A protein surface that mixes aromatic and aliphatic side chains with carboxylates and exposed backbone poses a double problem: a binder has to cover the nonpolar groups without stripping the polar ones of water and leaving them unpaired. The site considered here, on an HhH-GPD domain-containing protein, was such a surface, built from helices and their adjoining loops. The binder was a nanobody of 123 residues.

The target sequence was: MLHWFSVDHNDFTKMAAKYGPKLRSALLALPGVGEETADSLLVYVFDQPAFIADKYARNLFSFLGYRRIDTYAKLKRRIKLPANFDDRDAQEFHGLIDEFGKQCKTREQFQKSFLASFSLKNSD

The starting nanobody was: QVQLVESGGGLVQAGGSLRLSCAASGFKDILGKMGWYRQAPGKEREFVAAITVILGRTYYADSVKGRFTISRDNAKNTVYLQMNSLKPEDTAVYYCAVLYDSSYFSPSDVDYWGQGTQVTVSS

Predicted structure:
């Protein structure tokens, strides 16, 4: 990671333009960079929309009725961001999921939340 | 199956106000939007307003900005359109809509439509 940044250091816009749609793949190729780190870098460093399918997100979507989402990759593949969803929306969504996860840890707490009305049928 | 039921349409004098409601049922994506479109006689259906379900971000057609307000009651899964300073050109059938993926709010991007409610503004 440090070598990669020293090659293109202090110009994240230039690095994003260099890789274009391959930026996520380039980040994942760096030593020590997993999917959560790569998506967090996209959202917070490179000002790009991405869904961060972290543990809080997997818990929330499990309450909503999603099944077989027990790994980062499984949930990530299930969630499509809308076309006009920008990096600010991605940051706000990530923060809202984090806040919700800290306050809502049980099925009973979820059922009392406003999110309960968005529960899905079991369809994968 | 998302089902959308609009209410609140009617006849109103120019300068008056109406509040439309749309109750939604069924399962939906929390990243989706709910919104309103309208169709005047002999015209194509056009975008009026939308709100993102979980983030509450709002969008308005230029023709209604400052006069119409979209809002959502999360507990009731209901979206509202408060229409103030109504004009005869606002006369149309107003349709509730659910949108998951829309850049420009084209009617072709709408995933589910309501049946519509008539709004008539007399001069």
């Amino acid at each position: 990671m440090l070598h990669w940044f020293s090659v293109d250091h202090n110009d994240f816009t230039k690095m994003a333009a260099k890789y274009g749609p391959k930026l996520r793949s380039a980040l994942l190729a760096l030593p020590g960079v997993g999917e959560e780190t790569a998506d967090s870098l996209l959202v917070y460093v490179f000002d790009q929309p991405a869904f961060i399918a972290d543990k809080y997100a997997r818990n929330l979507f499990s309450f909503l009725g999603y099944r077989r989402i027990d790994t980062y990759a499984k949930l990530k593949r299930r969630i499509k961001l809308p076309a006009n969803f920008d990096d600010r929306d991605a940051q706000e969504f990530h923060g809202l999921i984090d806040e919700f996860g800290k306050q809502c840890k049980t099925r009973e707490q979820f059922q009392k939340s406003f999110l309960a009305s968005f529960s899905l049928k079991n369809s994968d | 199956q998302v089902q959308l039921v609009e209410s609140g349409g009617g006849l109103v004098q120019a300068g008056g106000s109406l509040r439309l409601s749309c109750a939604a049922s069924g399962f939906k994506d929390i990243l989706g939007k709910m919104g309103w479109y309208r169709q005047a006689p002999g015209k194509e259906r056009e975008f009026v307003a939308a709100i993102t379900v979980i983030l509450g971000r709002t969008y308005y057609a230029d023709s209604v900005k400052g006069r119409f307000t979209i809002s959502r009651d999360n507990a009731k899964n209901t979206v509202y359109l408060q229409m103030n300073s109504l004009k005869p050109e606002d006369t149309a059938v107003y349709y509730c809509a659910v949108l998951y993926d829309s850049s420009y709010f084209s009617p072709s991007d709408v995933d589910y439509w309501g049946q519509g409610t008539q709004v008539t503004v007399s001069s």

All structures and binding changes were predicted computationally, and none was measured in the laboratory. Residues are numbered sequentially along each chain, without an antibody numbering scheme.

In the starting model, I30 and L31 of the binder's CDR1 lay against the target's F61, L64, P82, F85, F93 and F118. V53 and I54 of CDR2, with framework N74, covered target F93, L96, F114 and F118. Binder L55 rested on target F85, D89 and E92, and binder R57 formed salt bridges with target D86 and D89. From CDR3, D101 and S102 made hydrogen bonds to target A83 and N84, respectively.

The D101N variant was predicted to be a far worse binder than the starting design. The CDR3 aspartate had hydrogen-bonded to the backbone of target A83, and with asparagine in its place the nanobody could not be positioned reliably. An amide is generally a weaker acceptor than a carboxylate, but there was no dependable structure in which to test that explanation.

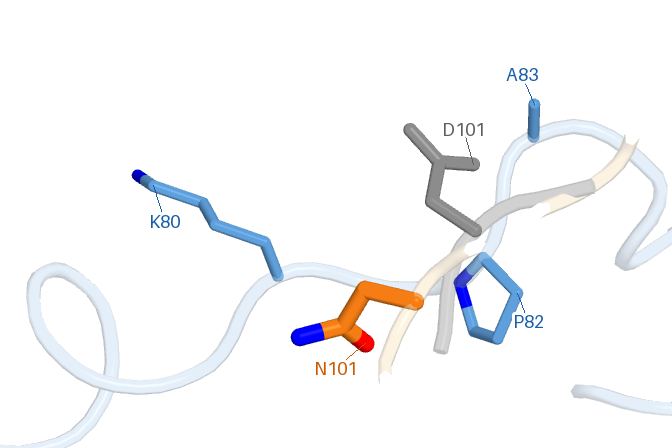
Binder mutation D101N near target K80, P82 and A83, with the old side chain in gray, the new one in orange and target residues in blue. In every panel, a dashed line is a polar contact in that particular model; a bond that most other predictions lack is treated as absent in the text.

The form carrying K28R and I54L was expected to grip the target less tightly than the starting design. K28 in CDR1 had only grazed target F118 and L120, whereas I54 in CDR2 had sat against target F93, L96 and F114. Both mutations preserved chemical class, yet the modelled binding mode became uncertain, and the loss could not be assigned to either alone.

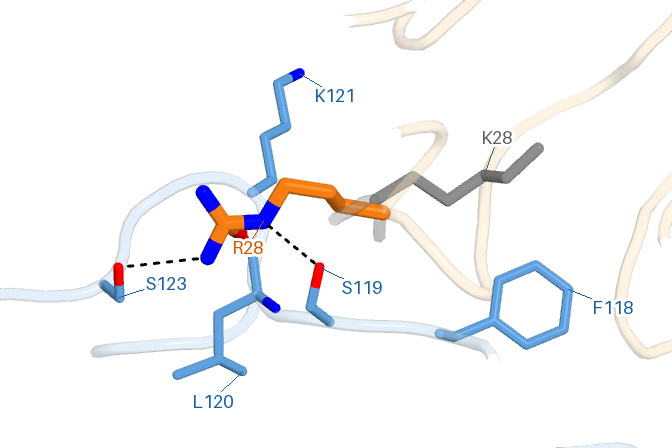
Binder mutation K28R beside target F118, S119, L120, K121 and S123.

The L55F variant performed far worse in prediction than the starting design. This CDR2 leucine had fitted against target F85, D89 and E92, and no convincing complex emerged with phenylalanine. A rigid, larger ring may have been difficult to accommodate so close to the target's acidic side chains.

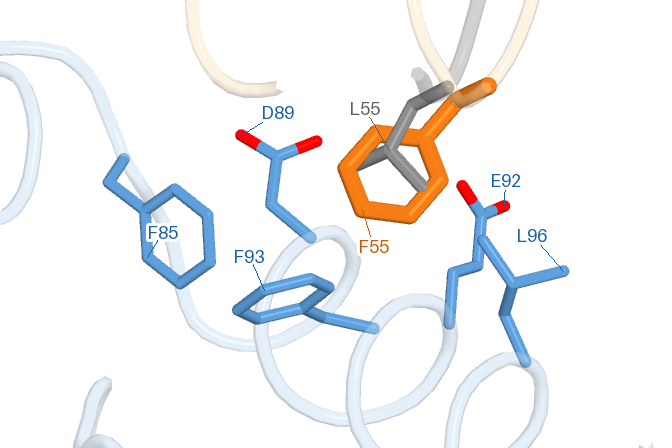
Binder mutation L55F among target F85, D89, E92, F93 and L96.

K33F and I54L, applied together, yielded a tighter predicted binder, which became the best design so far. In CDR1, K33 had scarcely reached target P82 and N84, but F33 settled against P82, a plausible gain because aromatic faces associate well with proline rings. In CDR2, L54 kept target F93 and F114 but gave up L96. Elsewhere, binder D101 gained contact with target P82 and binder S103 a backbone hydrogen bond to target N84, while binder I30 lost target L64. The two mutations were not tested singly, and both were carried forward.

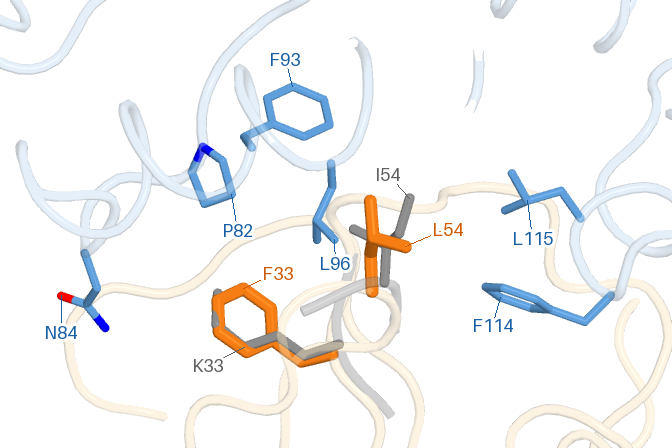
Binder mutations K33F and I54L with target P82, N84, F93, L96 and F114.

After K28R and S102A, computed binding was reduced relative to the best design so far. In that design, binder K28 hydrogen-bonded to the backbone of target S117 and lay along F118 and L120; arginine touched F118 and S119 and made no such bond. In CDR3, A102 lacked the backbone hydrogen bond that serine had made to target N84. Either lost bond could have contributed, and the pair was set aside.

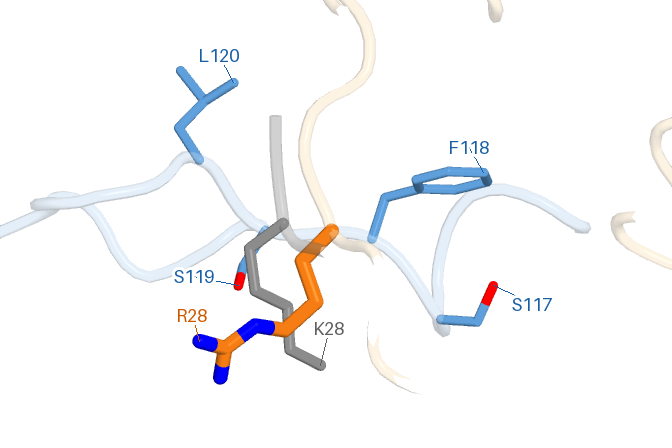
Binder mutation K28R alongside target S117, F118, S119 and L120.

R57L was modelled as a far worse binder than the best design so far. The CDR2 arginine had paired with target D86 and D89, despite the nearby positive charge of target R88, and the leucine variant had no well-defined placement. Leucine cannot compensate carboxylates, which suggested that the salt bridges were worth much more than the neighbouring repulsion cost.

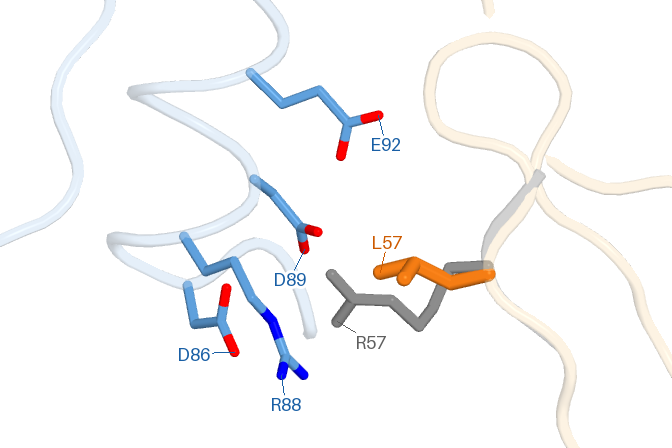
Binder mutation R57L, overlaid on the earlier design's pose, with target D86, R88, D89 and E92.

The variant combining K28R and D101N was a worse predicted binder than the best design so far. Binder R28 retained target F118 but lost both L120 and the hydrogen bond to the S117 backbone. Binder N101 reproduced the aspartate's contacts with target P82 and A83. The visible losses were therefore at position 28, although an effect of removing the CDR3 charge could not be excluded.

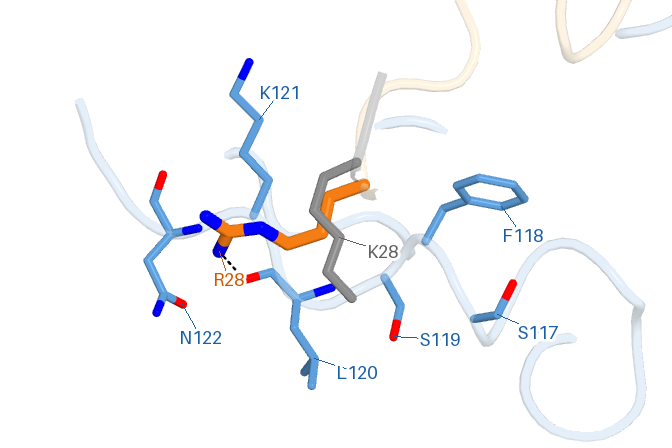
Binder mutation K28R with the target segment from S117 to N122.

With K28R, T52S and S102A, the nanobody was predicted to grip the target more tightly, and all three mutations entered the best design so far. Here binder R28 kept the hydrogen bond to target S117, and binder A102 bonded to target N84 backbone to backbone, an interaction that needs no hydroxyl. Binder F33 also reached target N84, while binder S103 lost its bond to that residue. Since K28R and S102A had fared worse without it, T52S made the difference in this combination. Neither residue at this CDR2 position had a lasting target contact, so removing the methyl group may have acted by letting the loops settle differently.

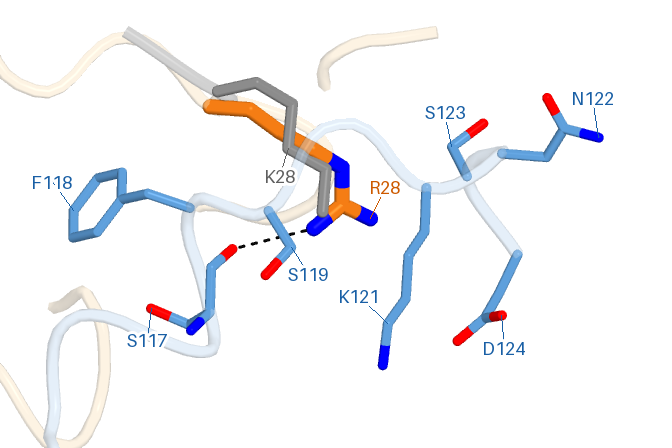
Binder mutation K28R near target S117, F118, S119 and K121.

Introduced alone into this background, D101N was computed to perform on par with the best design so far and was not retained. Asparagine, like aspartate, lay against target P82 and hydrogen-bonded to the A83 backbone. The negative charge thus appeared dispensable here, although the same mutation had been very costly in the starting design. Its effect evidently depended on the surrounding sequence.

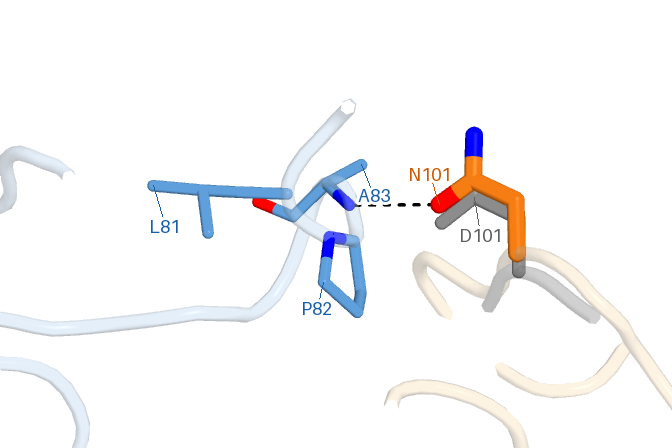
Binder mutation D101N beside target L81, P82 and A83.

F105Y yielded a much looser binder in the model. Both rings at this CDR3 position only brushed target N84, but binder F33 and A102 lost their interactions with that residue, and binder L54 lost target F114. The added hydroxyl may have disturbed the arrangement of the binding loops, implying a structural role for a residue that made little direct contact.

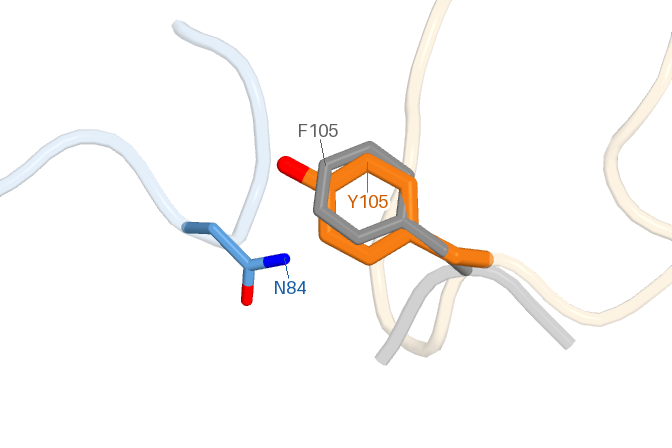
Binder mutation F105Y next to target N84.

Predicted binding after L31F and F33Y fell below that of the best design so far. In CDR1, F31 kept the leucine's contacts with target P82 and F93 and added I79, L81 and F85, but Y33 largely withdrew from target P82 and N84. Binder R28 lost its bond to target S117, and the bond from binder A102 to target N84 changed form. Broader contact at one position did not ensure a better interface, though the effects of the two mutations could not be separated.

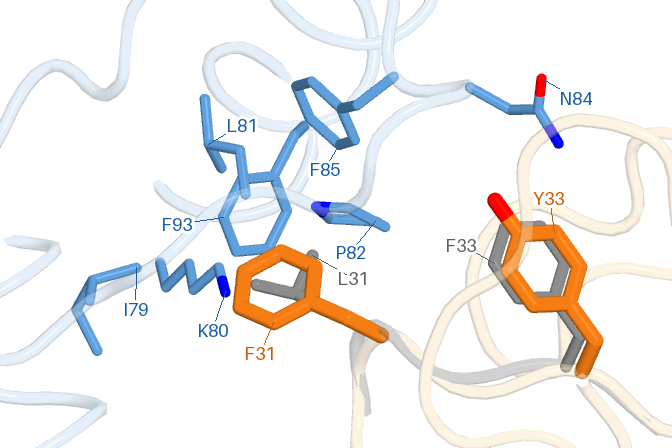
Binder mutations L31F and F33Y with target I79, L81, P82, N84, F85 and F93.

The combination of F33L, Y59V and A102R gave what was expected to be a far worse binder. Beforehand, binder F33 had covered target P82 and N84, Y59 in CDR2 had lightly touched target N84 and D89, and binder A102 had bonded to the target backbone at N84. Afterwards no reliable complex was obtained. Removing two rings and adding a long cation around one target loop may have spoiled the fit, but no single mutation could be blamed.

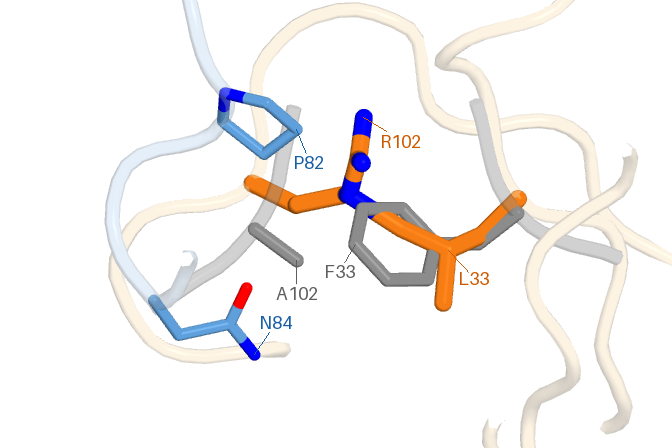
Binder mutations F33L and A102R near target P82 and N84.

The L31G variant was, by prediction, a far worse binder than the best design so far. The CDR1 leucine had spanned target P82 and F93, and without it the nanobody's position became uncertain. Glycine both removes a nonpolar side chain and loosens the backbone, and either effect could account for the result.

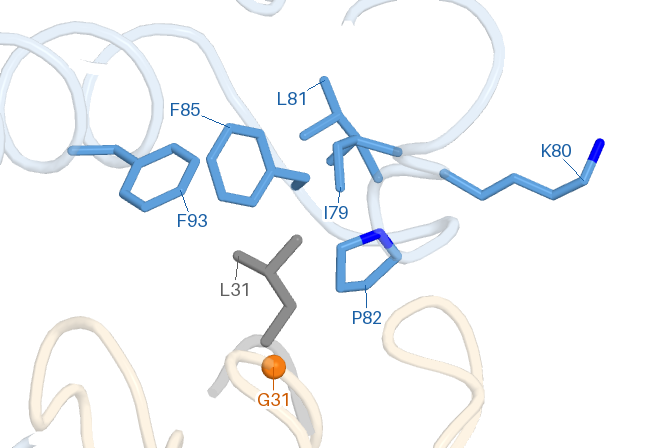
Binder mutation L31G, overlaid on the earlier design's pose, with target I79, L81, P82, F85 and F93.

The F33A form was modelled as gripping the target far less tightly. Alanine made no persistent contact where the ring had covered target P82 and N84. Binder L31 also lost target P82, binder L54 lost target F114, and binder R28 lost its bond to target S117; new contacts with target L64 and L120 did not compensate. This single mutation suggested that the phenyl ring both supplied contact and helped seat its neighbours.

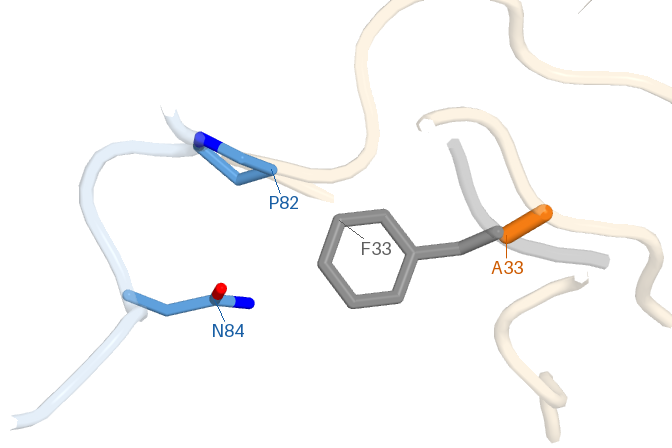
Binder mutation F33A opposite target P82 and N84.

The variant with S106T and D109E performed better in prediction than the best design so far and replaced it. Neither CDR3 position made a sustained target contact before or after these conservative mutations. The contacts did not explain the gain, and the credit belonged to the pair.

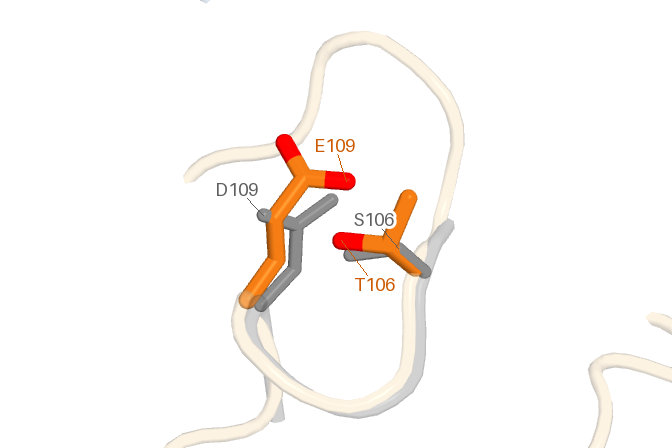
Binder mutations S106T and D109E, with no target residue close enough to be drawn.

D29R and F105L, applied to this new design, yielded a far looser predicted binder. In CDR1, R29 merely skimmed target F118, as the aspartate had, while L105 in CDR3 lost the phenylalanine's marginal contact with target N84. Binder L55 gained contact with target F85. These small differences did not account for so large a loss. A structural role for binder F105 would fit both this result and F105Y, but the charge reversal could also have contributed.

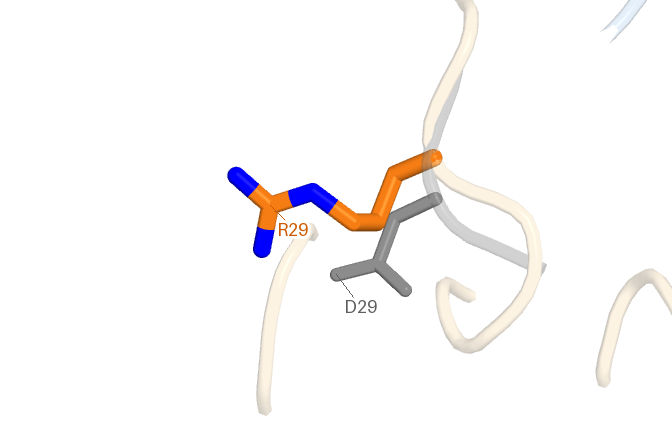
Binder mutation D29R, with no target residue near enough to appear.

After D29W, computed binding improved over the best design so far, and the mutation was kept. Whereas the CDR1 aspartate had hardly met target F118, tryptophan lay against target I79. The large indole probably extended the nonpolar interface to a side chain that neither aspartate nor arginine had engaged.

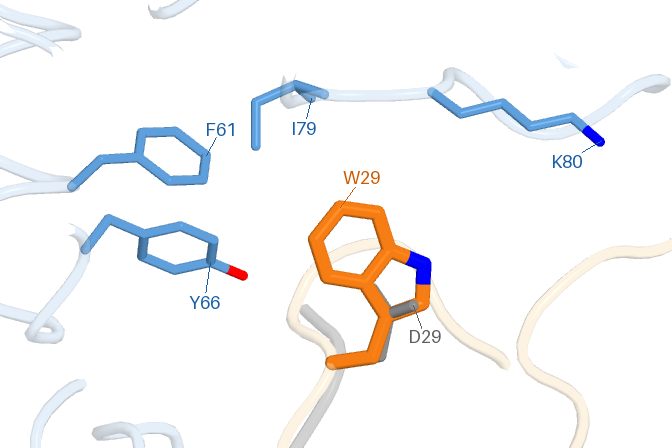
Binder mutation D29W with target F61, Y66, I79 and K80.

The best design overall carried K28R, D29W, K33F, T52S, I54L, S102A, S106T and D109E. It was predicted to bind far better than the starting nanobody, and its interface was modelled with confidence.

Its sequence was: QVQLVESGGGLVQAGGSLRLSCAASGFRWILGFMGWYRQAPGKEREFVAAISVLLGRTYYADSVKGRFTISRDNAKNTVYLQMNSLKPEDTAVYYCAVLYDASYFTPSEVDYWGQGTQVTVSS

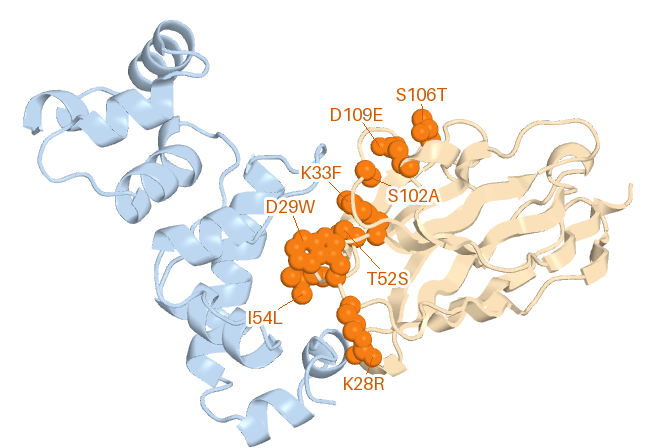
The whole final complex, with the target in pale blue, the binder in pale orange and the side chains that differ from the start as orange spheres.

Taken together, the predictions favored a broad nonpolar face with specific polar partners around it. Binder I30, L31, V53, L54 and L55 supplied aliphatic side chains to the target surface formed by F61, L64, P82, F93, L96, F114 and F118. Aromatic rings were favored at binder position 33, with phenylalanine over target P82 and N84, and at position 29, with tryptophan against target I79. The target's D86 and D89 were best served by a cation, binder R57. The remaining polar contacts went to target backbone: A83 from binder D101, N84 from the main chain of binder A102, and, in the final model, S119 from binder R28.

The predictions disfavored cutting back the side chains at binder positions 31 and 33, replacing R57 with leucine, enlarging L55 to phenylalanine and altering F105, even though that ring hardly touched the target. They also favored conservative mutations away from the contacts, namely T52S alongside K28R and S102A, and S106T together with D109E. Results involving binder positions 28, 101 and 102 varied with the rest of the sequence, so a preference seen there in one background was a poor guide to the next.